Q: The target is a DUF1697 domain-containing protein from Actinomycetes: MSTWIVFLRAVNVGARTYPMAELRDLLTKEGYGDVETHIQTGNVRLTSPMRSRAKVEGALEALFEADRRFPVVTMAFTPRELTQVAHDATGLAEASPAAYGQYVSLLKSAPSAAERERVEALSREGERILVRNRAVHFQFDVPYHAAKISNAAIEKVLGPATNRNVKVIHALAEKWG

The starting design is a 72-residue minibinder: MKITLKELAKEEGFDNPEDYVSKLISMMGYKVPKDVIEYAKKHSEDFKEFVKANKDKKIFKDVFGKEFGDYL

The two are predicted to dock like this:
């Protein structure tokens, strides 16, 4: 049995409703073990005999779309990978504190060297973009609502990504890492 | 579930509701209108007033949905 930390992209915004109690019930009925959710943004811990990230993501995406009638892009991380994301975020904050916070976009695949270079080049005054493994870190010296760079910008280069405030990443690493 | 916008923003790791609202609007591909930001500041303790103040905006309908305040 393998533990997976699973991140659902863009749920509970607009018409994309996915109540966490219904999500937990669906996963349990499908046979996933140790199902737990954290807040409303689709952060899930579960266990499965599947050891392949791609298989876990594909199975969950098929299940969610069948249930909700809209696609739910899903990113799966091991507890070790989640801990690494949190560790990298800490290291970036220690090297260069961000006055208005840090955010992390989680990816299905690590960017190529060329993709990393293109994404990091999106950085601008007060908005630092840094790739580490399967994560893109955003450090802001301007309030988030004033920032020009967003998850959408890096998605044009990398494909689907799901964004979290770094405080959520740290909470999840502490409880599920 | 009944929760204030301020409480929801805090759960999502935001120090203020306007940044949380900005994230939601940005996720749907919109530029963040200044008046929506000001309403998020003003109505963070009364989510019903936030919903009412913005209900007729296309961005609000697309980002928050008709039942957003009742859902959360």
């Amino acid at each position: 049995m393998s533990t997976w930390i699973v991140f659902l992209r863009a749920v509970n915004v607009g018409a994309r409703t996915y109540p966490m109690a219904e999500l937990r019930d669906l996963l349990t009925k499908e046979g996933y073990g140790d199902v737990e959710t954290h807040i409303q943004t689709g952060n899930v811990r579960l266990t499965s005999p599947m050891r392949s990230r791609a298989k876990v993501e594909g199975a969950l995406e098929a299940l969610f779309e069948a249930d909700r009638r809209f696609p739910v892009v899903t990113m799966a991380f091991t507890p070790r990978e989640l801990t690494q994301v949190a560790h990298d975020a800490t290291g970036l904050a220690e090297a260069s504190p961000a006055a208005y916070g840090q955010y992390v976009s989680l990816l299905k695949s690590a960017p190529s060297a060329a993709e990393r270079e293109r994404v990091e080049a999106l950085s601008r005054e007060g908005e630092r973009i840094l790739v580490r493994n399967r994560a893109v870190h955003f450090q802001f010296d301007v309030p988030y609502h004033a920032a020009k760079i967003s998850n959408a910008a890096i998605e044009k280069v990398l494909g689907p990504a799901t964004n979290r405030n770094v405080k959520v990443i740290h909470a999840l690493a502490e409880k599920w890492g | 579930m009944k929760i204030t916008l301020k409480e929801l923003a805090k759960e999502e790791g935001f120090d203020n509701p306007e940044d949380y609202v900005s994230k939601l609007i940005s996720m749907m591909g919109y530029k963040v209108p200044k008046d929506v930001i000001e309403y998020a500041k003003k109505h963070s303790e009364d989510f019903k007033e936030f919903v009412k103040a913005n209900k007729d905006k296309k961005i609000f309908k697309d980002v928050f949905g008709k039942e957003f305040g009742d859902y959360l």

Where do they meet?

A: The binder's second helix lies against target Tyr144, His145, Asn163 and Val13. Binder Glu12 rests on target Ile39 and Thr41, and binder Asp15 forms a salt bridge with target Lys167. All structures and outcomes here are computed predictions, unverified by measurement.

Q: What do D19M and F68L do in the first round?

A: They are predicted to weaken binding. Binder Asp19 normally hydrogen-bonds to the backbone of target Tyr144 and His145, which methionine is poorly equipped to do, while binder Phe68 has no consistent contact. The variant cannot be placed reliably, so blaming D19M is an inference.

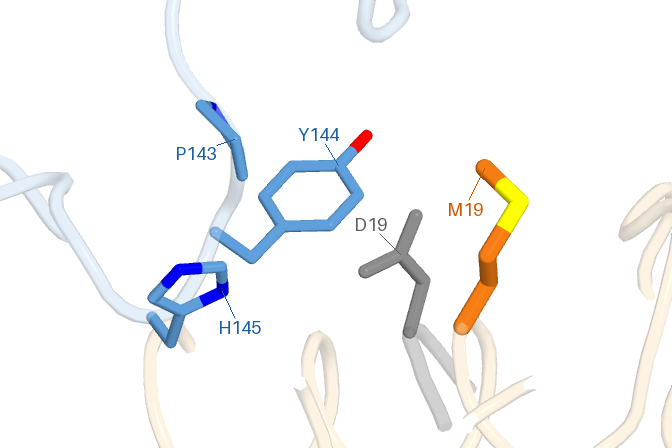
D19M beside target Pro143, Tyr144 and His145, with the old side chain gray, the new one orange and target residues blue. Here and below, any dashes link polar atoms that lie close in one sampled model; the text follows the consensus of the predictions, so the two can differ.

Q: What about E11W with E12R?

A: This variant is predicted to bind far worse. In the starting design, binder Glu11 only grazes the target, but Glu12 hydrogen-bonds to target Thr41. Arginine reverses the charge and probably disrupts that bond, though the new arrangement is uncertain.

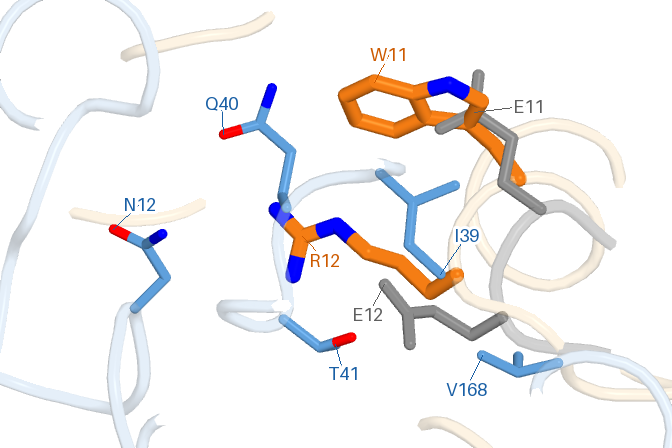
E11W and E12R near target Ile39, Gln40, Thr41 and Val168.

Q: And E11W with E18N?

A: The pair is predicted to be deleterious. The original glutamates only brush the target, Glu11 at target Ile39 and Val168 and Glu18 at target His145. No dependable complex emerges, and these light contacts do not explain the loss.

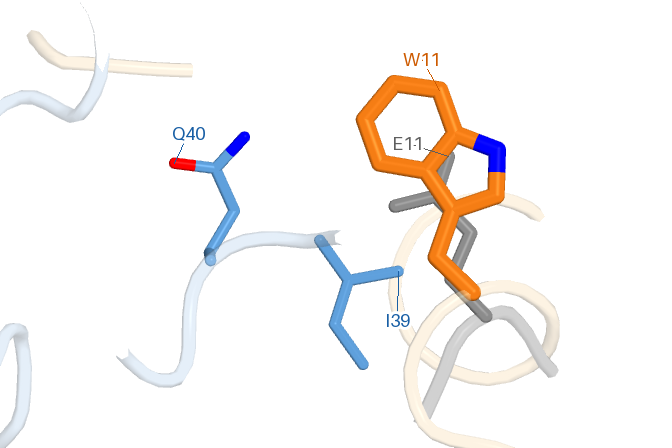
E11W near target Ile39 and Gln40.

Q: How do I3K and S22A fare?

A: They are predicted to strengthen binding greatly, making this the working design, on which further mutations build. Binder position 3 has no stable contact before or after. Binder Ala22 sits against target Tyr144 and His145, as serine did. Alanine favors helices and is less polar, which may suit those rings, but neither mutation is tested alone.

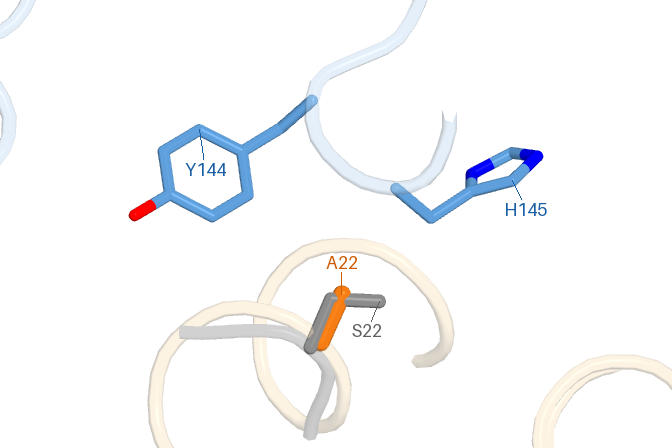
S22A beside target Tyr144 and His145.

Q: What does K23F do to that working design?

A: It is predicted to be neutral and is not kept. Phenylalanine still lies against target Tyr144 and Asn163 but loses lysine's hydrogen bond to the Asn163 backbone. New contacts, including binder Phe14 against target Tyr144 and Asn165, may compensate.

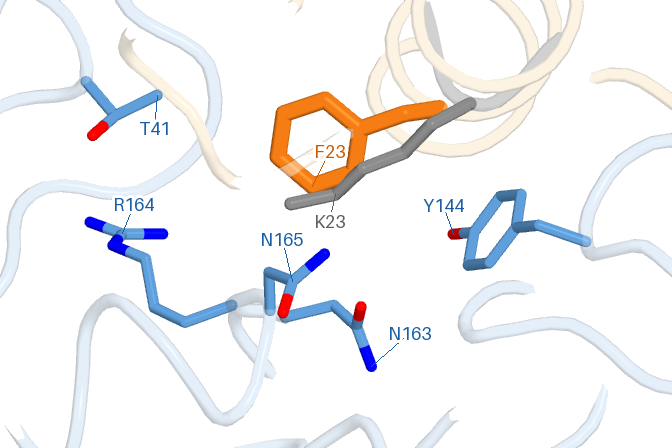
K23F near target Tyr144, Asn163 and Asn165.

Q: Suppose E12Y accompanies K23F?

A: Together they are predicted to diminish binding. Binder Tyr12 leans on target Gln40 and Thr41 without glutamate's hydrogen bond, while binder Phe23 also reaches target Tyr103. Since K23F alone appears neutral, E12Y is the likely cause.

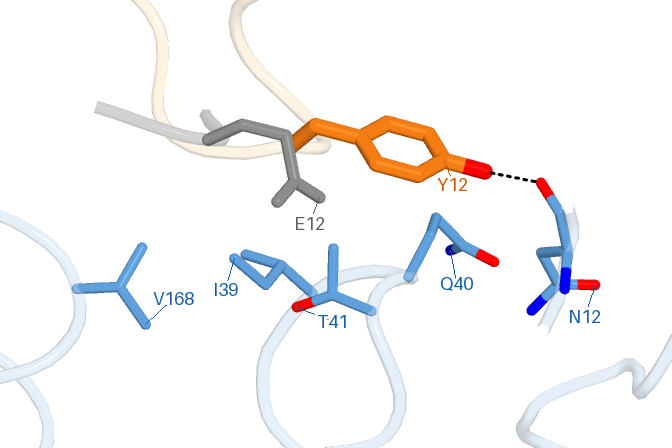
E12Y near target Ile39, Gln40 and Thr41.

Q: What happens with E67S?

A: It is predicted to boost binding and joins the working design. Binder Glu67 merely rested against target Thr17. Serine hydrogen-bonds to that residue and to the backbone of target Val13 and Gly14, and nestles against target Asn12 and Val13. A small polar side chain seems to let this loop fit closely.

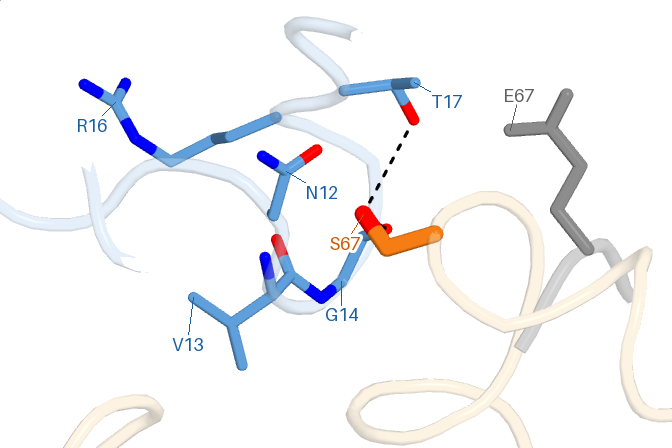
E67S beside target Asn12, Val13, Gly14 and Thr17, with the old binder laid onto the new pose.

Q: How about E12R with I37V?

A: These are predicted to weaken binding sharply, leaving no trustworthy placement. They alter both the glutamate bonded to target Thr41 and the isoleucine touching target His145. E12R also featured in an earlier large loss, so suspicion falls there.

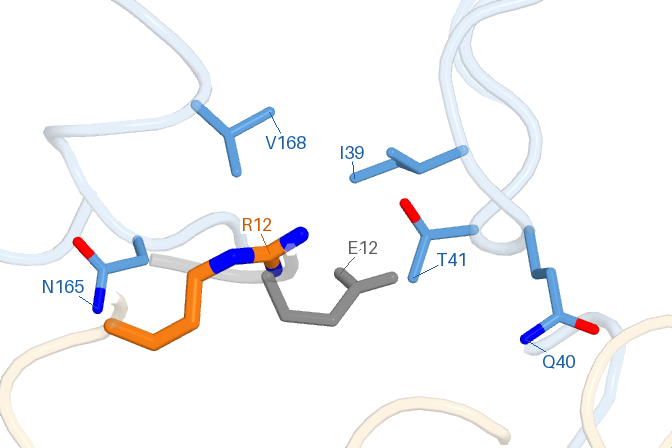
E12R near target Ile39, Gln40 and Thr41, with the variant laid onto the earlier design's pose.

Q: And F14R with S67A?

A: The combination is predicted to be strongly deleterious. Binder Arg14 stays against target Tyr103 and adds a hydrogen bond to it. Binder Ala67 keeps the backbone bond to target Gly14 but lacks serine's side-chain bonds, and binder Glu12 leaves target Ile39. The missing hydroxyl, the new charge or both could be responsible.

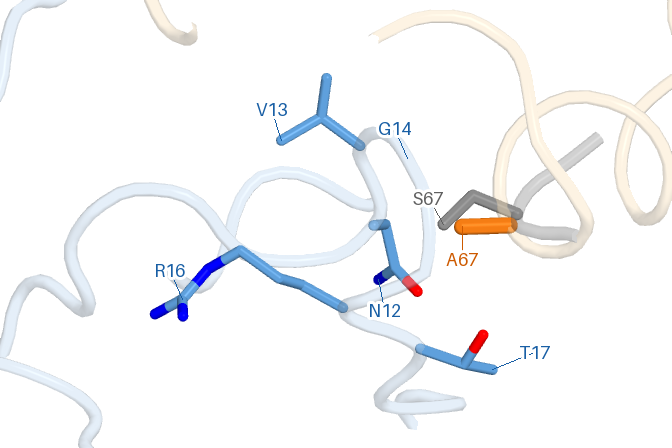
S67A beside target Val13, Gly14 and Thr17.

Q: What does a round with E12Y and S67Y give?

A: A design predicted to bind much worse. Binder Tyr12 hydrogen-bonds to the backbone of target Val11 instead of to Thr41. Binder Tyr67 only skims target Asn12, probably being too bulky for serine's niche. Binder Asp19 also loses its bond to target Tyr144.

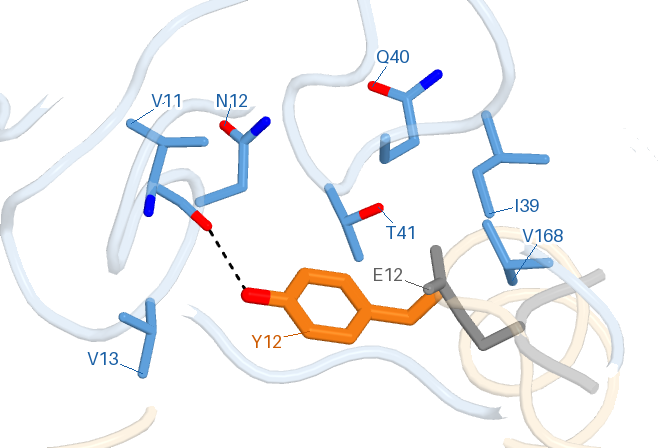
E12Y near target Val11, Asn12, Gln40 and Thr41.

Q: What about E12V and V32S?

A: They are predicted to diminish binding greatly. Binder Val12 cannot hydrogen-bond through its side chain and hardly reaches target Ile39 and Thr41, while binder position 32 loses a faint contact with target His145. The binder shifts, giving up contacts with target Ala10 and Asn163, perhaps because Glu12 served as an anchor.

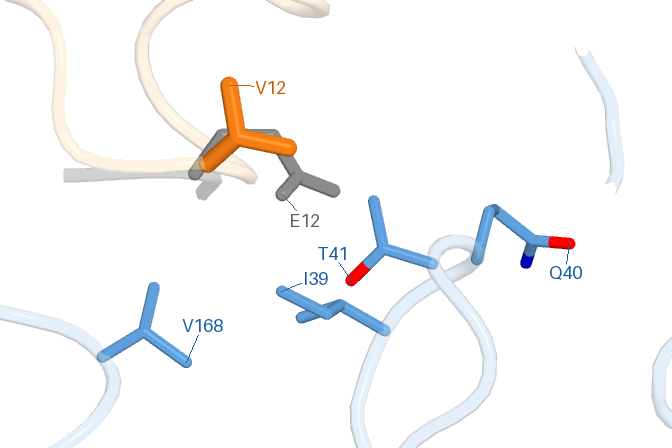
E12V near target Ile39, Thr41 and Val168.

Q: How do K23T and I37Q compare?

A: That variant is predicted to bind far worse than the working design. Binder Thr23 touches target Tyr144 but no longer Asn163, plausibly because it is too short, while binder Gln37 still meets target His145. The binder moves, and its Met27 and Ser67 lose contacts with the target's Val13 loop. Either mutation could contribute.

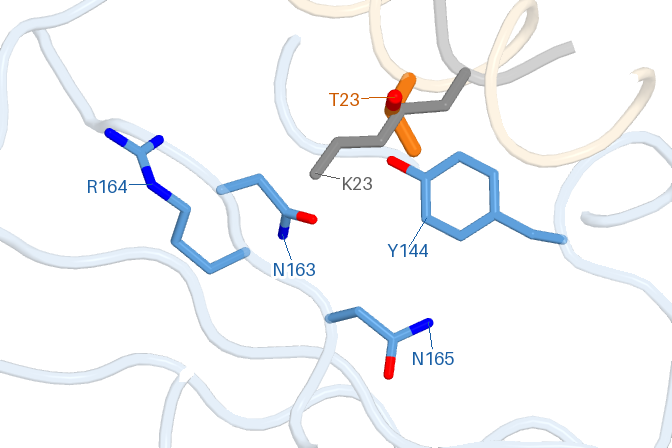
K23T near target Tyr144 and Asn163.

Q: What does D19W do alone?

A: It is predicted to weaken binding severely. Tryptophan still hydrogen-bonds to target His145, but aspartate's bonds to the target backbone vanish, and binder Lys23 leaves target Asn163. A compact carboxylate, well suited to accepting bonds from backbone NH groups, appears important here.

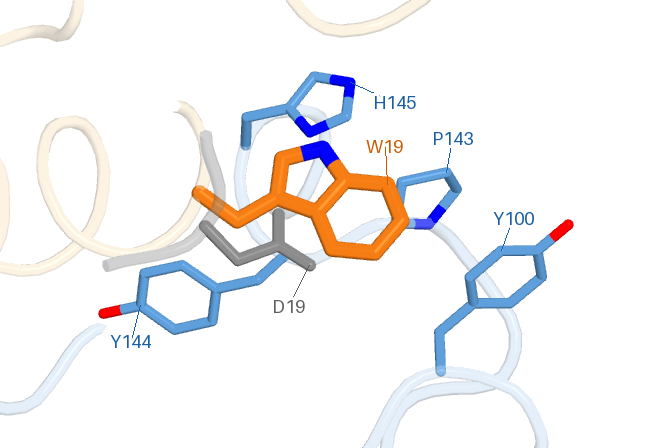
D19W beside target Pro143, Tyr144 and His145.

Q: And I25Y with D70K?

A: The pair is predicted to be beneficial, and both are carried forward. Binder Lys70 hydrogen-bonds to target Gln40, where aspartate had no lasting contact, while binder position 25 stays off the interface. Binder Phe14 and Asp19 gain contacts with target Tyr144 and Pro143, respectively. Lysine's reach is a plausible explanation, but I25Y could help indirectly.

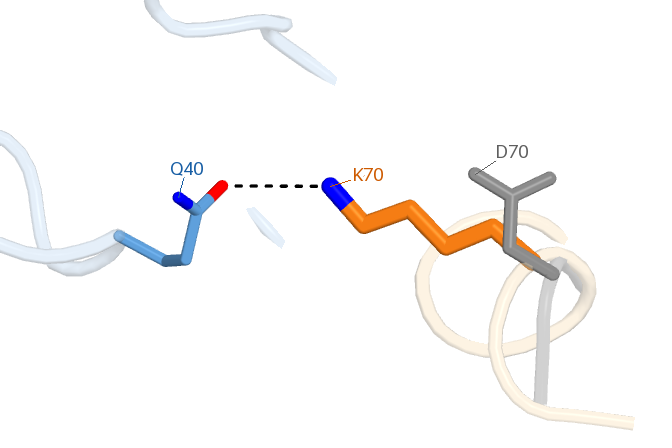
D70K beside target Gln40.

Q: What follows from L24R?

A: It is predicted to diminish binding. Binder Leu24 makes a hydrophobic contact with target Val13, which arginine trades for a hydrogen bond to the backbone of target Asn12. Binder Glu12 also loses its bond to target Thr41. The valine seems to prefer a nonpolar neighbor.

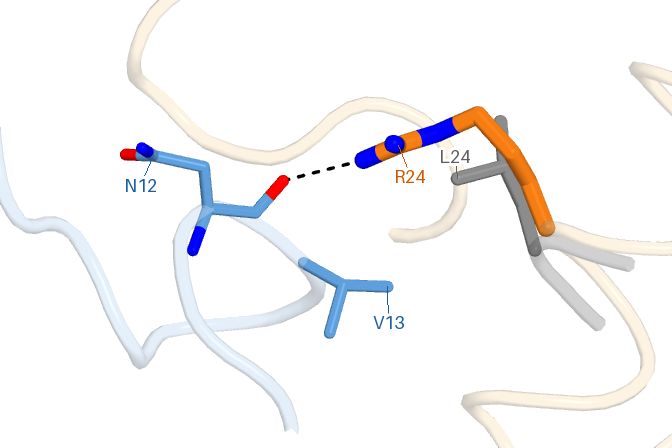
L24R beside target Asn12 and Val13.

Q: How about L24M with D62P?

A: They are predicted to leave binding about unchanged and are not adopted. Binder Met24 preserves the contact with target Val13, consistent with that nonpolar preference. Binder position 62 only grazes target Gly14 as either aspartate or proline.

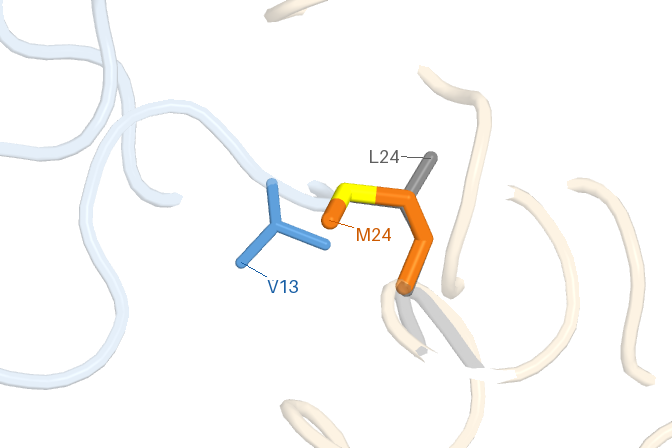
L24M beside target Val13.

Q: Which design comes out best overall?

A: The one carrying I3K, S22A, I25Y, E67S and D70K, predicted to bind far better than the start: MKKTLKELAKEEGFDNPEDYVAKLYSMMGYKVPKDVIEYAKKHSEDFKEFVKANKDKKIFKDVFGKSFGKYL

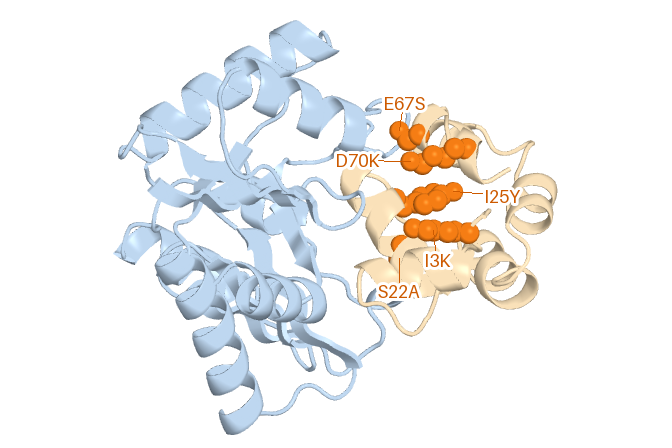
The final complex, with the target pale blue, the binder pale orange and side chains that differ from the start as orange spheres.

Q: So what does this target want from a binder?

A: The predictions favor short polar side chains against the target's loop backbones: binder Asp19 at target Tyr144 and His145, and binder Ser67 at target Val13 and Gly14. They also favor binder Glu12 at target Thr41, although its replacements all come paired with other mutations.

Around those anchors, they favor a nonpolar residue at binder position 24 against target Val13, and enough length at binder position 23 to span target Tyr144 and Asn163. Binder Ala22 beside the target's rings, Phe14 on target Tyr103 and Lys70 reaching target Gln40 have support only from paired mutations.

On the binder, the predictions argue against replacing Glu12, adding bulk at 19 or 67, or putting arginine at 24. A new hydrogen bond is not enough if established contacts are lost to make it.